Q: The target is a Panacea domain-containing protein from Lacticaseibacillus.

Target sequence: MDVMKIANWFRVRNYSDMQVDESIDELTQLKLMKLLYFSQGVFLAAYHKRLFDDPILAWNYGPVVKQVHDKYVGKRGIVNDNVPITNADLSDYENINSDEEASAVLEAVDRAYGSMSSSDLVNITHSQTPWKTTPQSGEISTDKIEKYFKDHVVTYG

Starting minibinder: LRPIEEAFAGISSLPDERIVRFRYGGEPASIRVKRIVRRGRTSFDIVVRHRGRVLFLHVEDNDRLREKLARAARRIVRFLNQ

A model of the two together, with the target as the first chain:
């Protein structure tokens, strides 16, 4: 599916979470990149198919999806008055929620990683073989991602 | 605010969804609460519409539900007054 719609799912969830929980910080571009990477990895491990078709690149601060990076260039926080949630963003969120496989993975990723700091997520991805074994700025192969998430992340279910 | 109280009344026993329609500031408004069950977890999507504007809130059905619904209620009042 379109990776920008998946990005909007996380943005809408963060927007709502901040409205009802003072401890929730604004989603950053950096954190979003890691959540997208984890979403792809969990989806590959669970269903042996890609959640989105965009390549994931091995950049200095971990895995990146270029289309999403380019959308938010120059912005640290991506859920605020300068980057507001629109009706189209809400439609993306609702449409994904009618996809049982995609929504289950995004919910699981949000639960497992959504409360971690950007710094912690960067450190985690730096320690994992998909990023470590990919040349700087190169594409992290789908096979490396799937194998890693099957072997170390999605075990026994 | 009575429409919010009505929308949230008995929310843990909601079978599917509830829509509360009312007027606020002379304009039509609605609050829709939809129960969502995924992999043994229950949550609620709350959609408020007023003057062509939409507020969306998602809350989990867990031990913090009452706290988050109270915050949701305050946010809905703020939205309706904008």
């Amino acid at each position: 599916m379109d990776v920008m719609k998946i990005a909007n799912w996380f943005r809408v969830r963060n927007y709502s979470d901040m409205q009802v929980d003072e401890s929730i910080d604004e989603l950053t571009q950096l954190k979003l990149m890691k959540l997208l990477y984890f979403s792809q990895g969990v989806f590959l491990a669970a269903y042996h198919k890609r959640l989105f078709d965009d390549p994931i690149l091995a950049w200095n601060y971990g895995p990146v999806v270029k289309q999403v990076h380019d959308k938010y260039v120059g912005k640290r926080g991506i859920v605020n008055d300068n980057v507001p949630i629109t009706n189209a963003d809400l439609s993306d969120y609702e449409n994904i929620n009618s996809d049982e496989e995609a929504s289950a993975v995004l919910e699981a990723v949000d639960r497992a990683y959504g409360s971690m700091s950007s710094s912690d997520l960067v450190n985690i991805t730096h320690s994992q073989t998909p990023w470590k074994t990919t040349p700087q700025s190169g594409e992290i192969s789908t096979d490396k991602i799937e194998k890693y998430f099957k072997d170390h992340v999605v075990t026994y279910g | 605010l009575r429409p919010i109280e009505e929308a949230f009344a008995g929310i843990s026993s909601l079978p599917d969804e509830r829509i509360v329609r009312f007027r606020y500031g002379g304009e039509p408004a609605s609050i829709r609460v939809k129960r969502i069950v995924r992999r043994g977890r229950t949550s609620f999507d709350i959609v408020v519409r007023h003057r062509g504007r939409v507020l969306f809130l998602h809350v989990e059905d867990n031990d913090r539900l009452r706290e988050k619904l109270a915050r949701a209620a305050r946010r809905i009042v703020r939205f309706l007054n904008q």

All structures and binding effects here are computed predictions, not laboratory measurements.

The first mutant changes the binder's Arg39 to Phe, Asp45 to Asn and Arg78 to Lys. Loop residue Arg39 hydrogen-bonds to target Tyr47 and rests against target Ala104; the others only graze the target. Is predicted binding diminished?

A: Yes, so the starting design remains the current lead. Phe39 still meets Ala104 but cannot make the hydrogen bond. That loss may matter, though the three mutations cannot be separated.

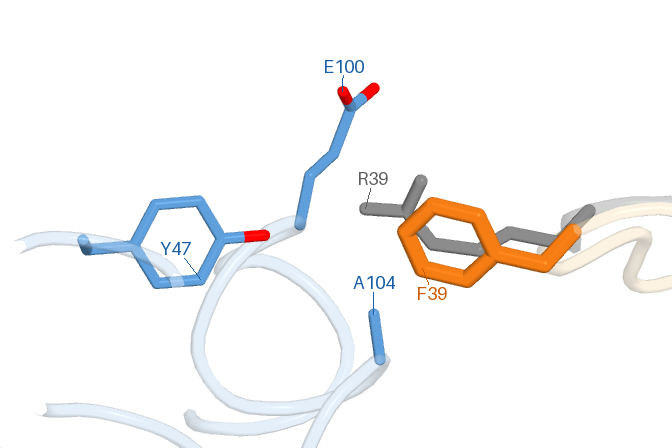
Arg39 to Phe near target Tyr47, Glu100 and Ala104, with the old side chain gray, the new one orange and target residues blue. Each close-up shows one of several predicted models, with close polar atoms joined by dashes; the text follows the consensus of the predictions, so the two can differ.

Q: What is the predicted outcome of Ser43 to Ala, at a third-strand position with no lasting target contact?

A: No meaningful shift, and it is not kept. Ala43 also stays clear of the target, suggesting the hydroxyl is dispensable.

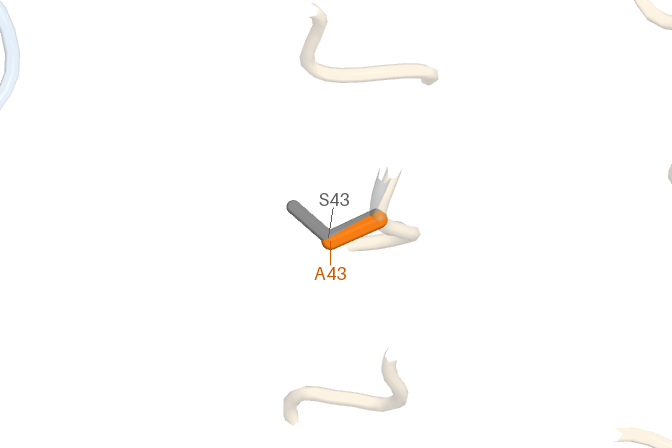
Ser43 to Ala, with no target residue close enough to draw.

Q: Take Arg41 to Ala, Glu60 to Tyr and Arg75 to Met. Arg41 and Glu60 sit on strands near like charges, target Arg111 and Glu107 respectively. Helical Arg75 hydrogen-bonds to target Tyr15 and Gln19. Is this mutant predicted to bind worse than the current lead?

A: Yes, it is worse. Tyr60 hydrogen-bonds to target Arg13 and Glu107, but Ala41 hardly reaches Arg111 and Met75 makes no hydrogen bonds. Removing like-charge pairs apparently does not guarantee a gain.

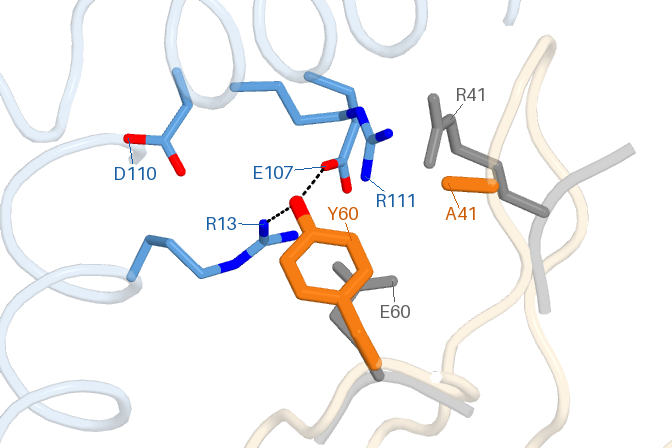
Glu60 to Tyr and Arg41 to Ala near target Arg13, Glu107 and Arg111.

Q: Next come Phe56 to Tyr, Arg64 to Gln and Lys68 to Ile. Phe56, on the fourth strand, nestles among target Val12, Ser16, Leu90 and Tyr93. Loop Arg64 and helical Lys68 form salt bridges with target Asp21. Is modelled binding diminished?

A: Yes, greatly, and the mutant cannot be reliably placed on the target. Leaving Asp21 without its positive partners or pushing a hydroxyl into a largely hydrophobic patch could be responsible.

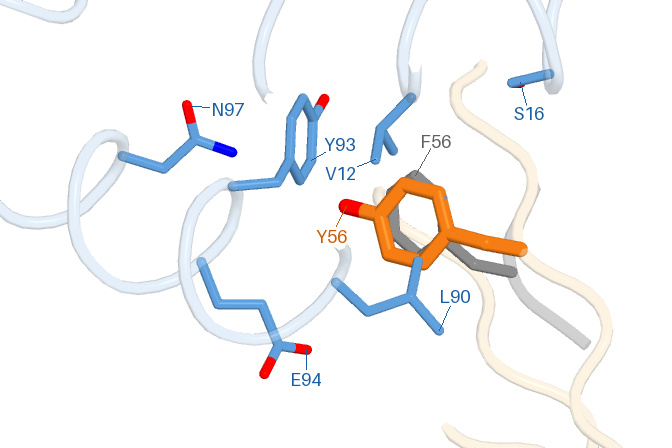
Phe56 to Tyr among target Val12, Ser16, Leu90 and Tyr93.

Q: Consider Arg38 to Asn, Val54 to Leu and His58 to Gln, all on strands. Arg38 hydrogen-bonds to target Ser103 and the Asn97 backbone, Val54 brushes target Leu90, and His58 hydrogen-bonds to target Arg13 and Ser16. What is the predicted outcome?

A: A large reduction, with no trustworthy bound arrangement. Asn38 may be too short to reach arginine's partners, but the other mutations could matter as much.

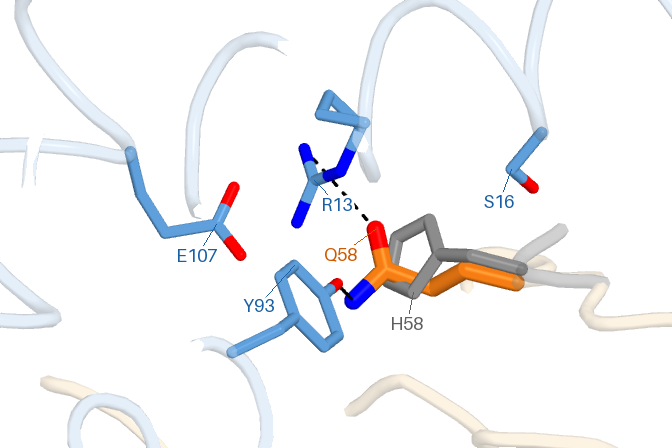
His58 to Gln near target Arg13, Ser16, Tyr93 and Glu107.

Q: Another mutant combines Arg38 to Ser, Leu57 to Tyr and Arg75 to Leu. Arg38 and Arg75 supply the hydrogen bonds already described, while Leu57, on the fourth strand, lies against target Gln19. Is its predicted binding worse than the current lead's?

A: Yes, far worse, and its position is uncertain. Shortening residue 38 or crowding Gln19 with a ring are plausible causes, though neither is isolated.

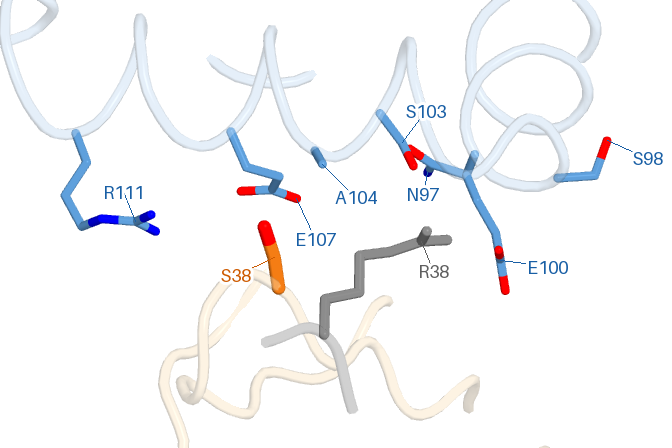
Arg38 to Ser near target Asn97, Ser103, Ala104 and Glu107.

Q: What about Arg38 to Glu, Leu55 to Ala and Arg71 to Asp? Arg38 engages target Asn97 and Ser103, Leu55 skims target Tyr15, and helical Arg71 forms a salt bridge with target Glu22. Is predicted binding diminished?

A: Yes, sharply, with no dependable model of the complex. Both charge reversals put acids beside target glutamates, so repulsion is a reasonable suspicion.

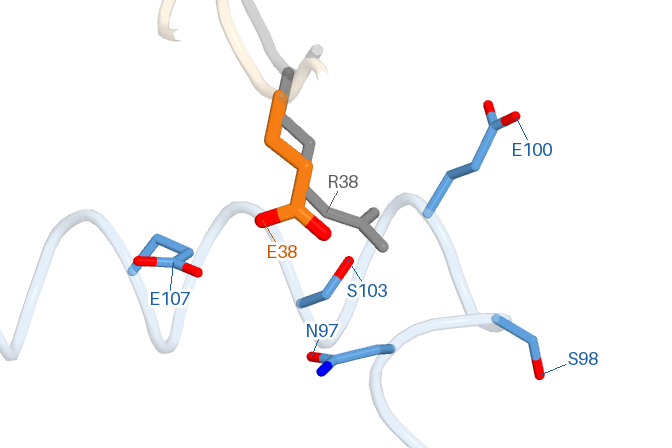
Arg38 to Glu, overlaid on the earlier design's pose, near target Asn97, Glu100, Ser103 and Glu107.

Q: Arg39 to Asn alters the loop residue that touches target Tyr47 and Ala104. What is the computed binding outcome?

A: An improvement, and this becomes the current lead. Asn39 gives up Tyr47 but hydrogen-bonds to the backbone of Ala104, and the binder's Arg38 now leans on target Ala104 and Glu107. A short polar side chain may seat the loop more snugly, through a bond phenylalanine could not offer.

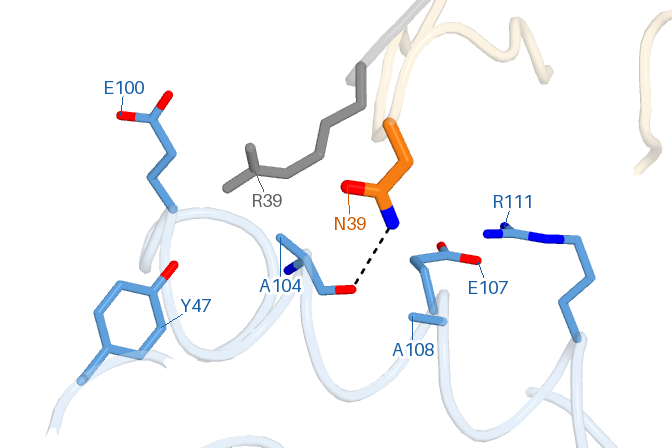
Arg39 to Asn near target Tyr47, Ala104 and Glu107.

Q: With Asn39 in place, take Leu57 to His, His58 to Trp and Val59 to Trp. These strand neighbours contact target Gln19, Arg13 and Val20 respectively. Is the mutant predicted to bind worse than the current lead?

A: Yes, much worse, and no convincing placement emerges. So much added bulk probably keeps the strand from lying against the target helix.

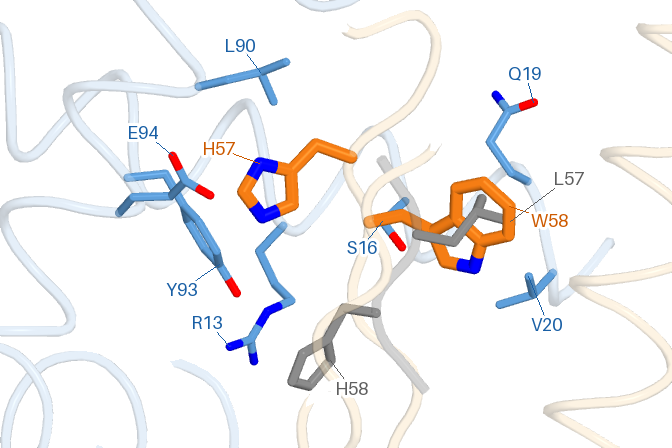
His58 to Trp and Leu57 to His, overlaid on the earlier design's pose, near target Arg13, Ser16, Gln19 and Val20.

Q: Does Leu57 to Ile, at the position touching target Gln19, diminish predicted binding?

A: No, it is about the same, and Leu57 stays. Ile57 turns to target Val20 while the binder's Val59 loses touch with it, which looks like an even trade.

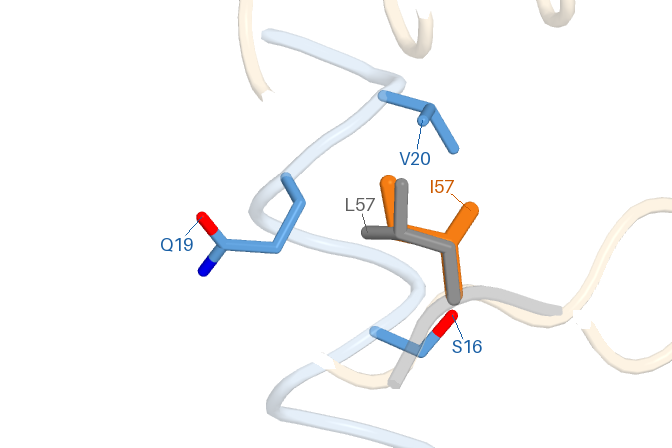
Leu57 to Ile beside target Ser16, Gln19 and Val20.

Q: Now Leu57 to Ile comes with Arg38 to Lys and Arg71 to Lys. Leu57 meets target Gln19, Arg38 spans target Asn97 to Glu107, and Arg71 touches target Val20 and Glu22. What is the predicted outcome?

A: No meaningful shift, so the current lead stands. Lys38 retains Ser103 and Glu107 but loses Asn97, Lys71 keeps only Val20, and Ile57 makes scant contact. Long, positive side chains may matter more here than arginine's exact bonds.

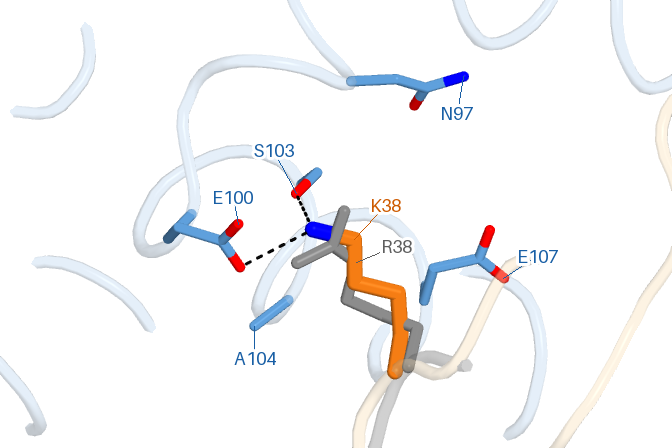
Arg38 to Lys near target Asn97, Ser103, Ala104 and Glu107.

Q: In the current lead, Arg75 lies against target Gln19 and hydrogen-bonds to it. Is the Arg75 to Ser mutant a worse binder in the prediction?

A: No, it is equivalent, and is not adopted. Ser75 keeps a hydrogen bond to Gln19, so length and charge seem unnecessary. The earlier methionine and leucine lack such a polar group, though both came with other mutations.

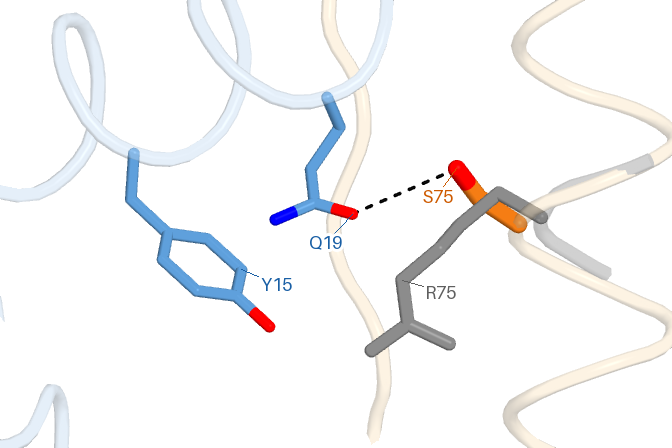
Arg75 to Ser beside target Tyr15 and Gln19.

Q: Consider Val47 to Thr, Val59 to Ile and Ala70 to Ser. Val59 touches target Val20, while Val47 on the third strand and Ala70 on the second helix have no regular target partner. Is predicted binding diminished?

A: No, it is enhanced, and all three join the current lead. Thr47 and Ser70 stay off the target, and Ile59 only grazes Val20. The contacts do not explain the gain, and no single mutation can take credit.

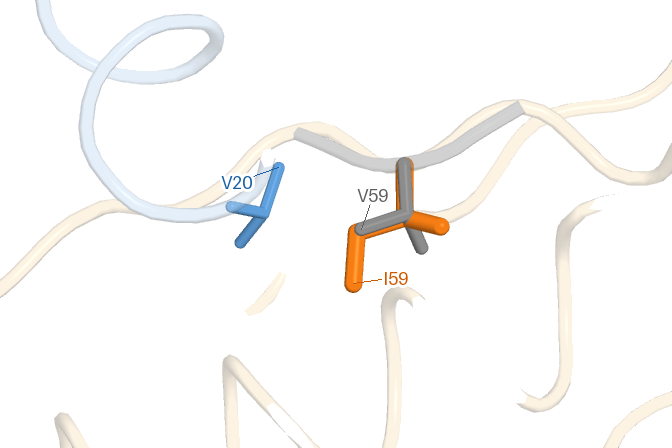
Val59 to Ile beside target Val20.

Q: Next are Leu57 to Met, Glu60 to Asp and Ala72 to Gln. Leu57 contacts target Gln19, Glu60 now forms a salt bridge with target Arg111, and helical Ala72 brushes target Val20. What is the modelled binding outcome?

A: A large reduction. Met57 and Gln72 meet Val20, and Gln72 hydrogen-bonds to the Gln19 backbone, but the shorter Asp60 loses its salt bridge. Elsewhere, the binder gains hydrogen bonds to target Tyr93 and Asn87 while losing Arg64's bridge to target Asp21 and its snug fit at target Ala104. Such scattered changes suggest the whole binder shifts.

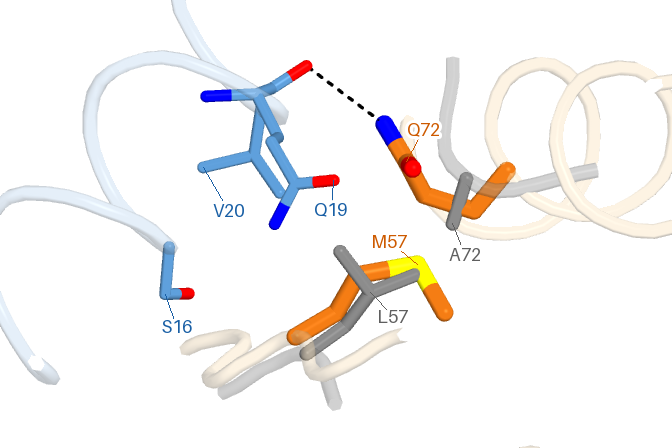
Leu57 to Met and Ala72 to Gln near target Ser16, Gln19 and Val20.

Q: Leu57 still rests on target Gln19, now with Ile59 nearby. Is Leu57 to Ile predicted to bind worse than the current lead?

A: No, it is equivalent, and leucine remains. Ile57 again favors target Val20, while the binder's Arg71 loosens against target Glu22. Either branched side chain seems to fit.

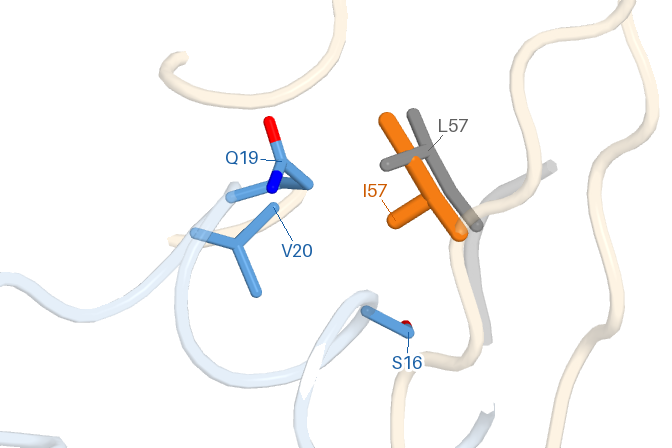
Leu57 to Ile near target Ser16, Gln19 and Val20.

Q: Ile4, in the first helix, makes no sustained target contact. Does Ile4 to Val diminish predicted binding?

A: No, it is essentially unchanged, and Ile4 is retained. Val4 is likewise off the interface, which probably explains the indifference.

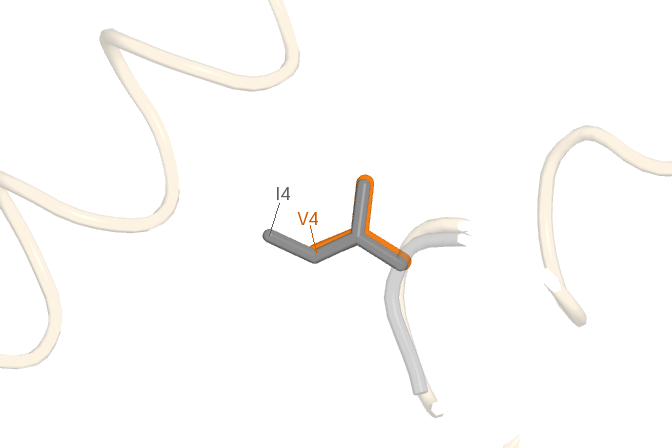
Ile4 to Val, with no target residue near enough to show.

Q: Which design is best overall?

A: The one carrying Arg39 to Asn, Val47 to Thr, Val59 to Ile and Ala70 to Ser. It is predicted to bind far better than the start, with a confidently modelled interface.

Final sequence: LRPIEEAFAGISSLPDERIVRFRYGGEPASIRVKRIVRNGRTSFDITVRHRGRVLFLHIEDNDRLREKLSRAARRIVRFLNQ

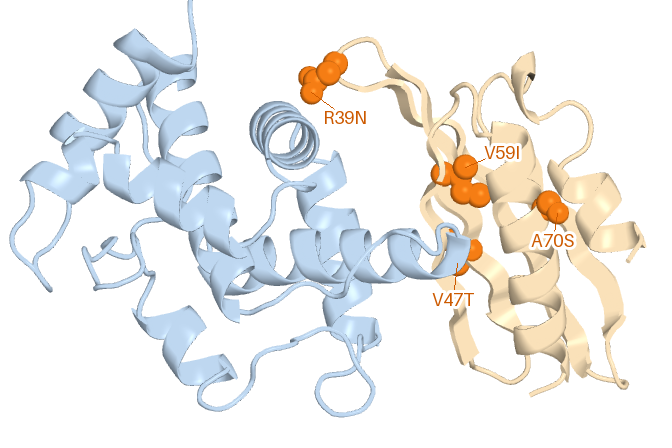
The final complex, with the target pale blue, the binder pale orange and side chains that differ from the start as orange spheres.

Q: What does this target want from a binder?

A: The predictions favor a long, positive side chain at binder position 38 and a short, polar asparagine at 39, against the target helix bearing Ser103 and Ala104. Along the fourth strand, they favor Phe56 against target Val12, Leu90 and Tyr93, leucine or isoleucine at 57, His58 beside target Arg13 and Ser16, and Glu60 reaching target Arg111. Positive residues at 64, 68 and 71 complement target Asp21 and Glu22, and position 75 accepts even a small hydrogen-bonding partner for target Gln19.

They disfavor acids at 38 and 71, stripping the charges around target Asp21, and bulky rings across 57 to 59. Those warnings come from combined mutations, so they apply more firmly to the combinations than to any single residue.